Nanobody design against an SGNH hydrolase-type esterase

The target is an SGNH hydrolase-type esterase domain-containing protein from Alphaproteobacteria.

Target sequence: MGGASAHADEAKRILVFGDSNSWGWKAKLEAFPVERFGDDERWAGVMATGLGEDYTVIVDGLNGRTTDLDFGEDLGALAAEDFNGAKDLPEVLAKNLPLDLVVVMLGTNDAQAQFDRNADQVAQGAMHLVDIVRNINGGVLTTYGTPKVLLVTPPPMGDISKTPLSANMAGGVEISQQFADAFDRAAKLANVPVFDAGSVIGTSGIDGIHLTAEEHAILGKAVAKQIEAGVLVN

Starting nanobody, numbered sequentially along the chain: QVQLQESGGGLVQPGGSLRLSCAASGSISSYYGLGWYRQPPGKQREWVATITLYGTTAYADSVKGRFAISRDNAKNTVYLQMNDLKPEDTAVYYCNAFDFTSNSWGQGTQVTVSS

Structure prediction before any mutation:
């Protein structure tokens, strides 16, 4: 019976770390209260179905999560730093190790007006998360191996003219249209595998920010193919 | 958790103006978005305007250039200035305050634009 790595050769373990699009926000015209797609409908759930029983997929999505930014203020019951992906990720990793792969899809919330980031700065925030994964150093009092990382570039935002969230995202559509190039440049310099969600989907739903059921399905299948094709080799 | 009360509705001729007020029972300074929705007769509620805690604003296309949203955090009040009113603007107008964890609505105020 092996110790810390006893089951490394059974099912491969994948963590998806994301925001509202990974949480499964189902957009509607009034925006609130927020509705949620079912587990099998969210892109990470679709990905898990496509990968099959040789994989265990753990999904950690949080509405509003940024790459590495605190919000300017506390929001309701949550502190400003609760939205900061870089502050959350070490604990999320430690709780879920051993992991073979961490899939990161974040950056959309960095494009909020409050943050004043351009697309290259958003990509650097995503690279901060890659650095955290690469330096997890075995977890808490354990010696688990370092997971591999796949960066998924968020798709560009679409038509936000009919959602109250457009005030929060003022200027963000233009920023998100630059994500593909910015993330590709940053990922290549750091030798990080990257998949551009914008190559297979947009955000064509009611609010222009959150994926439709069809977009979830397409993205999940596409990322499963990326993983099978070589990001995570047996 | 915050209670919201709209006022300032009424009957107005086409081309006229109204200013709606939304008084909150507590602090609005921490709410991520404050806004207005409306429900026209026989139709579903639709978004009108939002202002963030940072002062960034957005408007539905049907009201851009005619409506202006503002806030006064010291008075815990949100305003909607409605200019160049049209019969299509006839609706019950609702105040809304939201953050990522909560969402509050007022009772509504009637605006009627006579044709």
């Amino acid at each position: 019976m092996g110790g810390a790595s006893a089951h490394a050769d059974e099912a491969k373990r994948i963590l998806v770390f994301g925001d509202s699009n990974s949480w499964g926000w189902k957009a509607k015209l009034e925006a609130f209260p927020v509705e949620r797609f079912g587990d099998d409908e969210r892109w990470a759930g679709v990905m898990a179905t496509g990968l099959g029983e040789d994989y265990t997929v753990i999904v950690d999505g949080l509405n509003g999560r940024t790459t590495d930014l605190d919000f300017g203020e506390d929001l309701g019951a949550l502190a400003a730093e609760d939205f900061n992906g870089a502050k959350d990720l070490p604990e999320v990793l430690a709780k879920n190790l051993p992991l073979d792969l961490v899939v990161v899809m974040l950056g959309t919330n960095d494009a909020q007006a409050q943050f004043d980031r351009n697309a290259d700065q958003v990509a650097q925030g995503a690279m901060h998360l890659v650095d955290i994964v690469r330096n997890i150093n075995g977890g808490v009092l354990t010696t688990y191996g370092t997971p591999k990382v796949l960066l998924v570039t968020p798709p560009p935002m679409g038509d936000i003219s009919k959602t109250p969230l457009s005030a929060n995202m003022a200027g963000g559509v233009e920023i998100s249209q630059q994500f593909a190039d910015a993330f590709d440049r940053a990922a290549k310099l750091a030798n990080v595998p990257v998949f551009d969600a914008g190559s297979v989907i947009g955000t064509s739903g009611i609010d222009g920010i959150h994926l439709t059921a069809e977009e979830h399905a397409i993205l999940g299948k596409a990322v499963a193919k990326q993983i099978e094709a070589g990001v995570l080799v047996n | 958790q915050v209670q919201l009360q709209e006022s300032g509705g009424g009957l107005v001729q086409p081309g006229g103006s109204l200013r709606l007020s939304c008084a909150a029972s507590g602090s609005i300074s921490s709410y991520y978005g404050l806004g207005w929705y409306r429900q026209p007769p026989g139709k579903q509620r639709e978004w009108v305007a939002t202002i963030t805690l940072y002062g960034t604003t957005a408007y539905a296309d049907s009201v851009k250039g005619r409506f202006a949203i503002s806030r006064d955090n010291a008075k815990n009040t949100v305003y909607l200035q409605m200019n160049d009113l049209k019969p299509e603007d006839t609706a019950v107008y609702y105040c809304n305050a939201f953050d990522f964890t909560s969402n509050s609505w007022g009772q509504g105020t009637q605006v009627t634009v006579s044709s």

All structures and binding effects here are computed rather than measured, and they may be mistaken.

The first mutant carries Tyr54Ser in CDR2. The nanobody's Tyr54 lies against target Gly72 and Gln114, hydrogen bonding to the backbone of the former and also to the latter. With serine, the modelled interaction gets stronger, and this mutant becomes the parent sequence. Ser54 only grazes target Glu73, but the nanobody shifts: its Phe100, Asn103 and Trp105 reach target Gly76, Pro33 and Glu30 respectively, while its Tyr32 and Thr52 draw back from target Asn168, and Thr52 from Ala167 too. Removing the large ring may allow a better overall fit that outweighs the lost hydrogen bonds.

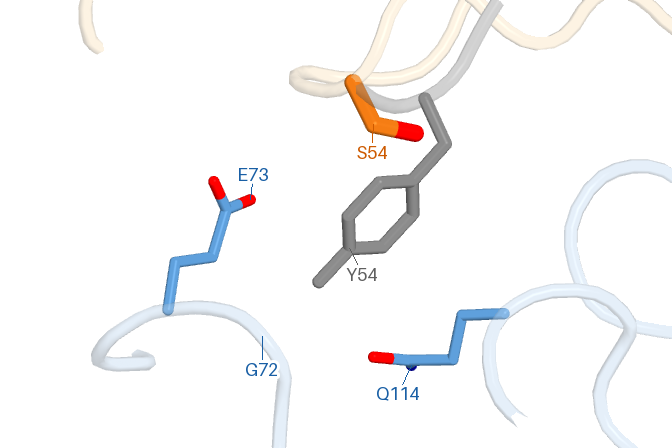
Tyr54Ser with target Gly72, Glu73 and Gln114, showing the old side chain in gray, the new one in orange and target residues in blue. Only one of the repeated predictions is pictured each time, with dashes for its possible hydrogen bonds; the description keeps to bonds found in a majority of the models.

Gly33Asn adds a side chain in CDR1, where the glycine has no stable contact with the target. The change is predicted to be damaging, and the parent sequence stays. Asn33 hydrogen bonds to target Asn168, and the nanobody moves so that its Thr50 and Thr52 meet target Ala167. These gains do not explain the result, though the shift may carry a cost of its own.

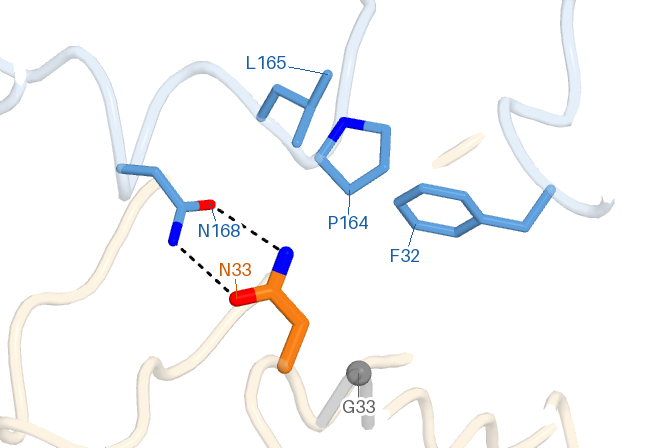
Gly33Asn with target Phe32, Pro164, Leu165 and Asn168.

In CDR2, Thr56Tyr replaces a threonine that rests on target Ala167. The modelled interaction gets weaker, so the threonine is kept. The tyrosine lies against target Gln114 instead, which suggests that the ring is too large for the spot beside Ala167 and gains too little where it ends up.

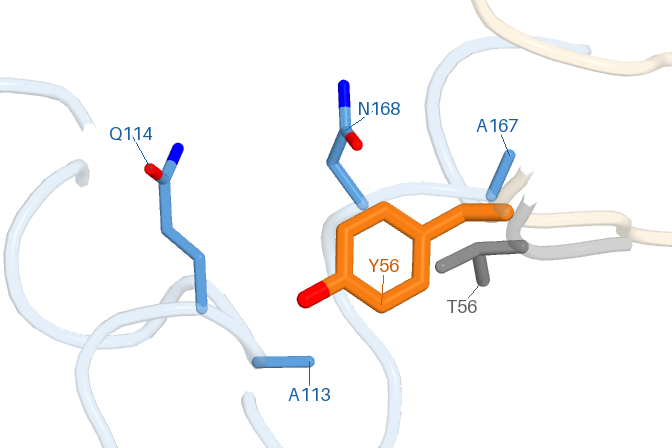
Thr56Tyr with target Ala113, Gln114, Ala167 and Asn168.

Thr50Val swaps a hydroxyl for a methyl group at a CDR2 residue that touches target Pro164. This is predicted to be severely damaging and is not carried forward. The mutant has no reliable placement on the target. Since valine and threonine are nearly the same shape, the hydroxyl probably matters, perhaps within the nanobody itself, but the contact with Pro164 does not show how.

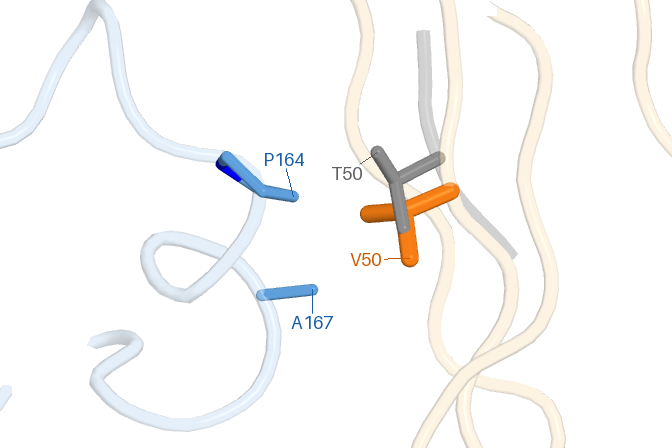
Thr50Val with target Pro164 and Ala167.

The next mutant has Thr57Pro, at a CDR2 position that only brushes target Ala167. Here the modelled interaction gets weaker, and the parent sequence is unchanged. Pro57 makes the same faint contact, but the neighbouring Thr56 comes off target Ala167. Proline restricts the backbone and lacks an amide hydrogen, so it may distort the stretch that holds Thr56 in place.

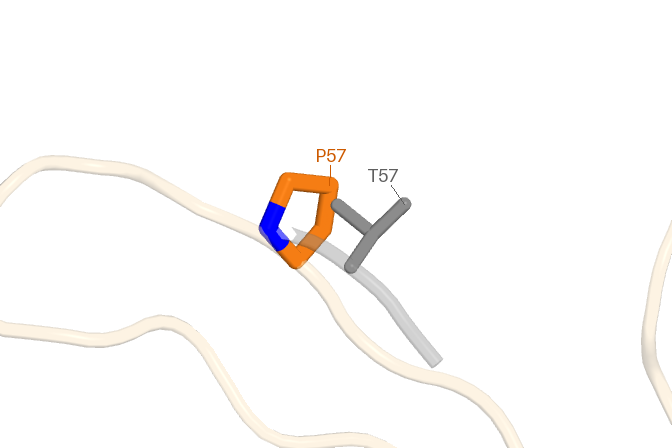
Thr57Pro, with no target residue near enough to be drawn.

Thr56Lys puts a long, positively charged side chain in place of the threonine on target Ala167. The modelled interaction gets much weaker, and the change is dropped. No dependable binding arrangement emerges. Taken with the tyrosine mutant, this suggests that position 56 needs a compact residue, and a charge beside the alanine's methyl group may add to the penalty.

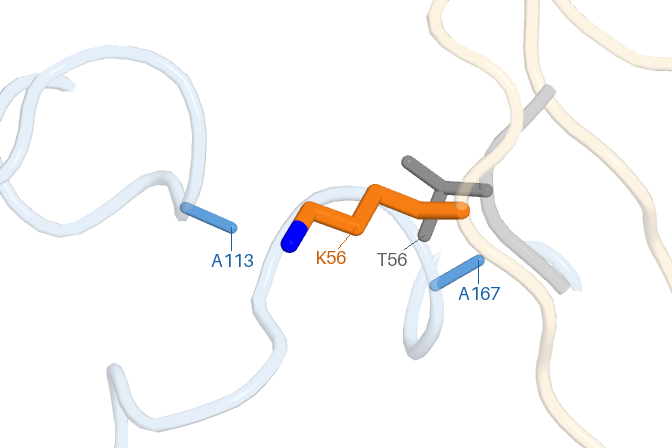
Thr56Lys with target Ala113 and Ala167.

In CDR3, Phe100Gln exchanges an aromatic ring that lies on target Leu75 and Gly76 for a polar amide. The change is predicted to be highly damaging, so Phe100 stays. The mutant's position on the target is uncertain. A leucine and a glycine offer a broad surface for a flat nonpolar ring, which glutamine probably cannot cover as well.

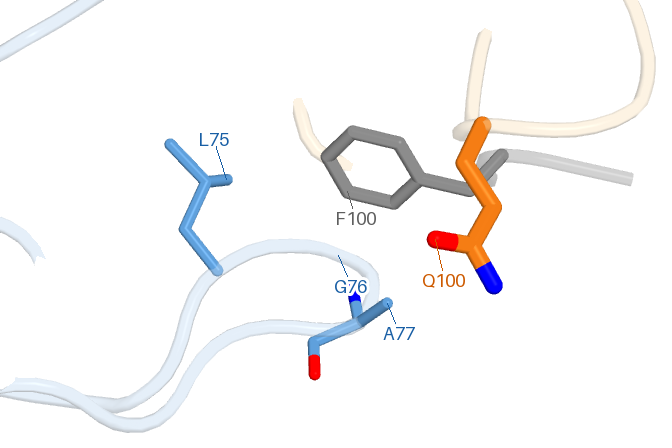
Phe100Gln with target Leu75, Gly76 and Ala77.

Thr52Asn alters a CDR2 residue in only light contact with target Ala167 and Asn168. With asparagine, the modelled interaction gets weaker, and the mutant is set aside. It cannot be placed with confidence, so its contacts are unknown. One possibility is that the amide takes up too much room beside the target helix carrying those residues.

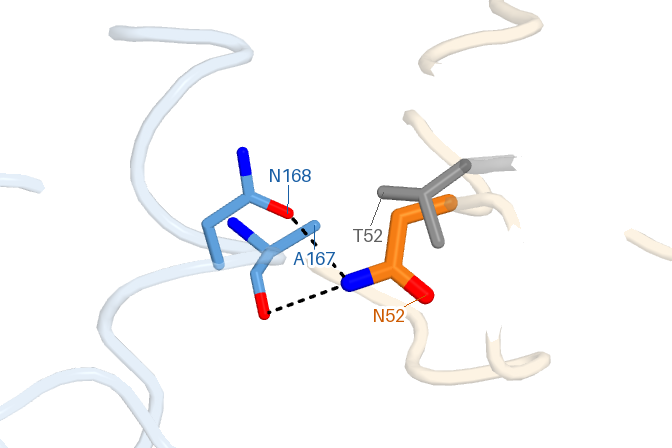
Thr52Asn with target Ala167 and Asn168.

Phe100Arg replaces the ring on target Leu75 and Gly76 with a long side chain ending in a flat, charged group. This is predicted to be very damaging, and the parent sequence stands. The model finds no convincing way to dock the mutant. Burying a charge against leucine is likely to cost more than arginine's flat end can recover.

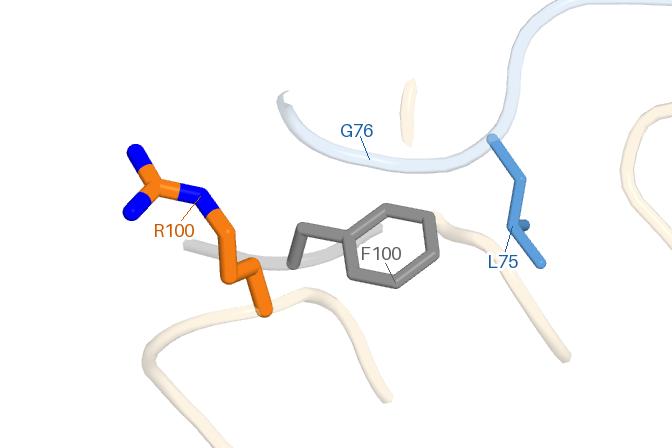
Phe100Arg with target Leu75 and Gly76.

With Phe100Met, the residue against target Leu75 and Gly76 stays nonpolar but becomes flexible. The modelled interaction gets far weaker, and phenylalanine is retained. Again the binding geometry is unresolved. As glutamine, arginine and methionine all fare poorly, the site appears to need the breadth and rigidity of a ring as well as hydrophobicity.

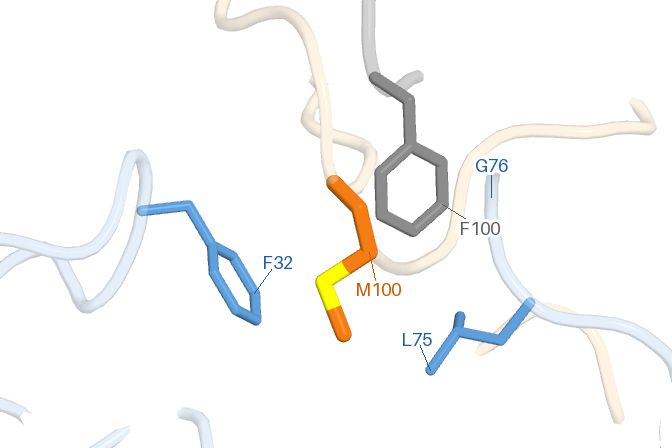
Phe100Met, laid onto the parent sequence's pose, with target Phe32, Leu75 and Gly76.

Ala58Gly removes the methyl group with which this CDR2 residue touches target Ala167. The change is predicted to be tolerated, with about the same modelled interaction, and the parent sequence keeps its alanine. Gly58 only skims target Ala167, so the methyl contact seems to contribute little.

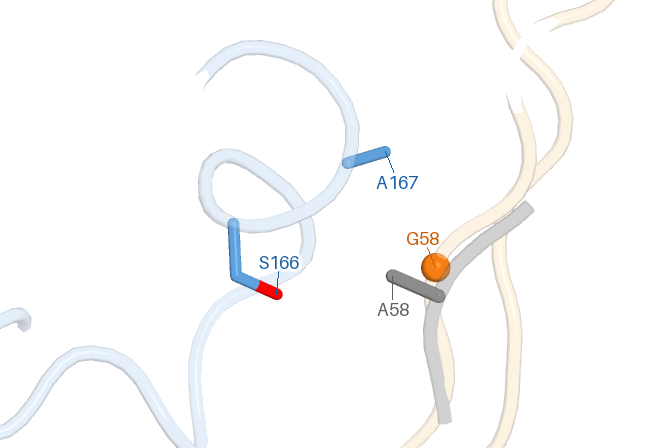
Ala58Gly with target Ser166 and Ala167.

The nanobody's Phe98, in CDR3, lies against the ring of target Phe32, and Phe98Val shortens it to a small branched side chain. The modelled interaction gets much weaker, and the change is not kept. The mutant has no trustworthy pose. Valine presumably cannot replace the contact between the aromatic rings.

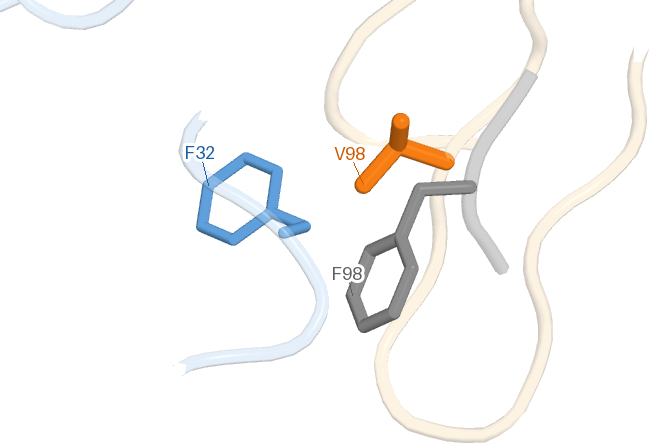
Phe98Val, laid onto the parent sequence's pose, with target Phe32.

Phe98Leu puts a larger aliphatic side chain in place of the same ring on target Phe32. It is predicted to be severely damaging, leaving the parent sequence as it is. This mutant also lacks a well-defined placement. Leucine restores much of the nonpolar bulk missing from valine, so aromatic shape is probably what matters here.

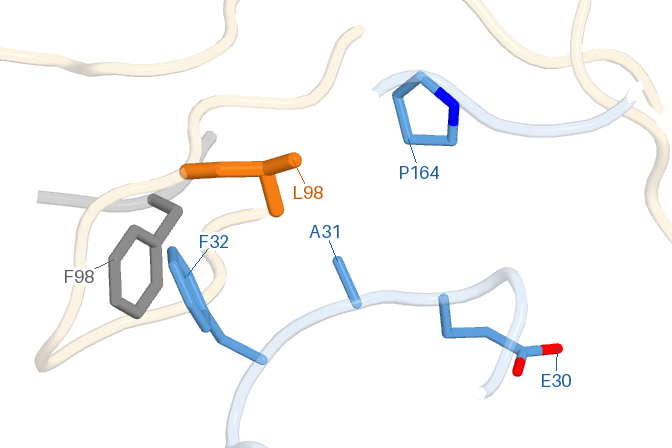
Phe98Leu with target Glu30, Ala31, Phe32 and Pro164.

Thr52Ser takes a methyl group off the CDR2 threonine that sits loosely by target Ala167 and Asn168. The modelled interaction gets much stronger, and this mutant becomes the parent sequence. Ser52 settles against both residues, and the nanobody shifts. Its Tyr32 now lies on target Phe71 and Gln112 and hydrogen bonds to the latter, while its Tyr37 loses its hydrogen bond and packing with target Glu30, and its Thr56 leaves target Ala167. The smaller side chain probably lets CDR2 sit closer to the helix, which also fits the result with the larger asparagine.

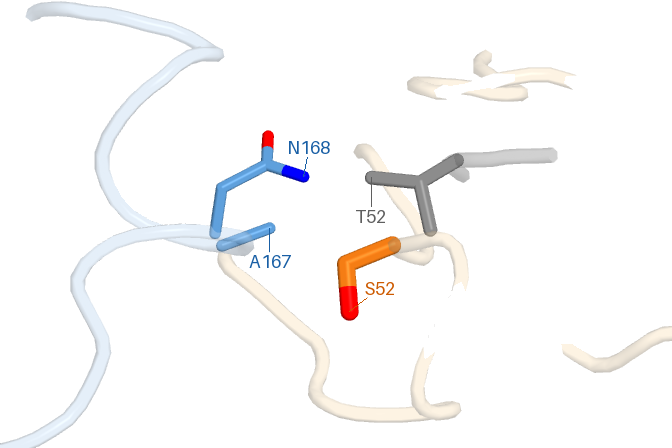
Thr52Ser with target Ala167 and Asn168.

Gly33Asn is now made in the parent sequence containing Ser52, where the glycine still has no stable target contact. This time it is predicted to be advantageous, and it joins the parent sequence. Asn33 again hydrogen bonds to target Asn168, but without a notable shift of the nanobody, whose Leu53 trades target Glu73 for Gln114. The two Gly33Asn mutants differ only at position 52, so serine there may position the nanobody to make this bond without strain.

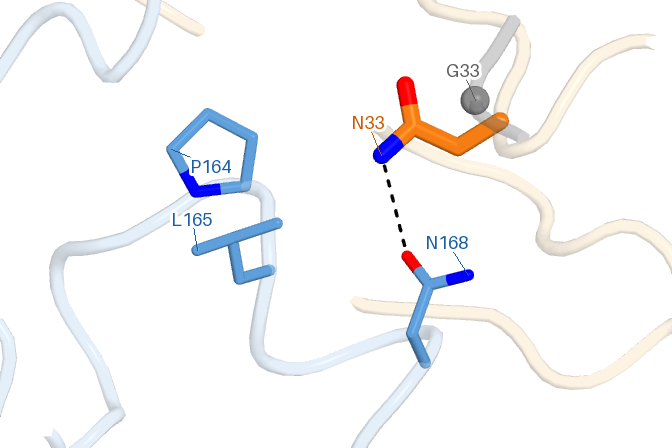
Gly33Asn with target Pro164, Leu165 and Asn168.

Ser54Glu brings a longer, negatively charged side chain to a CDR2 position that now touches target Gln114. The change is predicted to be highly damaging, and serine stays. Glu54 still touches Gln114, but the nanobody's Leu53 moves from there back to target Glu73, and its Thr56 loses both target Ala113 and a hydrogen bond to the Ala167 backbone. New contacts from nanobody Asp99 to target Leu75 and the Gly76 backbone do not appear to compensate. As with tyrosine, size may be the problem, and repulsion from nearby target Glu73 could add to it.

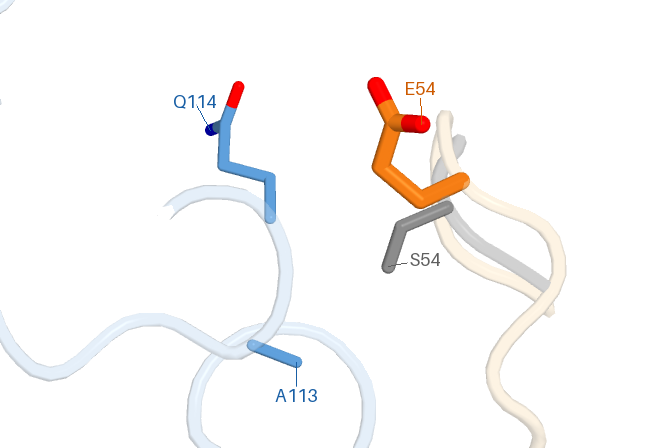
Ser54Glu with target Ala113 and Gln114.

In CDR3, Ser102Pro replaces a serine that just reaches target Phe32. The modelled interaction gets weaker, so the parent sequence is retained. Pro102 rests on target Pro33, but the nanobody's Phe100 loses contact with target Phe71. Stiffening the loop may pull that ring out of its preferred position.

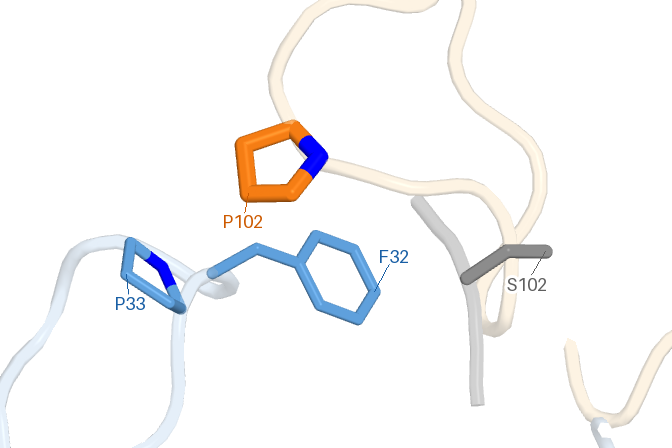
Ser102Pro with target Phe32 and Pro33, the parent nanobody being laid onto the mutant's pose.

The best design overall combines Tyr54Ser, Thr52Ser and Gly33Asn. Its modelled interaction is much stronger than that of the starting nanobody, and its interface is predicted with confidence.

Final sequence: QVQLQESGGGLVQPGGSLRLSCAASGSISSYYNLGWYRQPPGKQREWVATISLSGTTAYADSVKGRFAISRDNAKNTVYLQMNDLKPEDTAVYYCNAFDFTSNSWGQGTQVTVSS

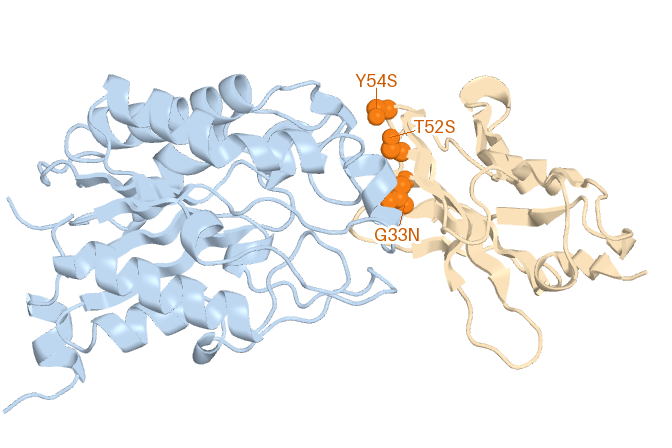
The whole final complex, with the target in pale blue, the nanobody in pale orange and the side chains that differ from the start as orange spheres.

Against this target, the predictions favor aromatic rings in CDR3: nanobody Phe98 against target Phe32, and nanobody Phe100 against target Phe71, Leu75 and Phe83. None of the aliphatic, polar or charged replacements tried stands in for them. The nanobody's Tyr32 and Trp47, which are never varied, also contribute contacts. Tyr32 covers target Phe71, Leu75, Gln112 and Asn168, and Trp47 lies along target Lys162 to Pro164.

Along the target helix from Pro164 to Asn168, and beside target Gln114, the predictions favor small side chains bearing a hydroxyl: threonine at nanobody positions 50 and 56, and serine at 52 and 54. Position 58 accepts alanine or glycine. Asparagine at nanobody position 33 supplies a hydrogen bond to target Asn168, but is predicted to help only with Ser52 in place. The changes to avoid are large or charged residues at 54 and 56, anything bulkier than serine at 52, loss of the hydroxyl at 50, and proline at 57 or 102, where it appears to disturb a nearby residue's contact.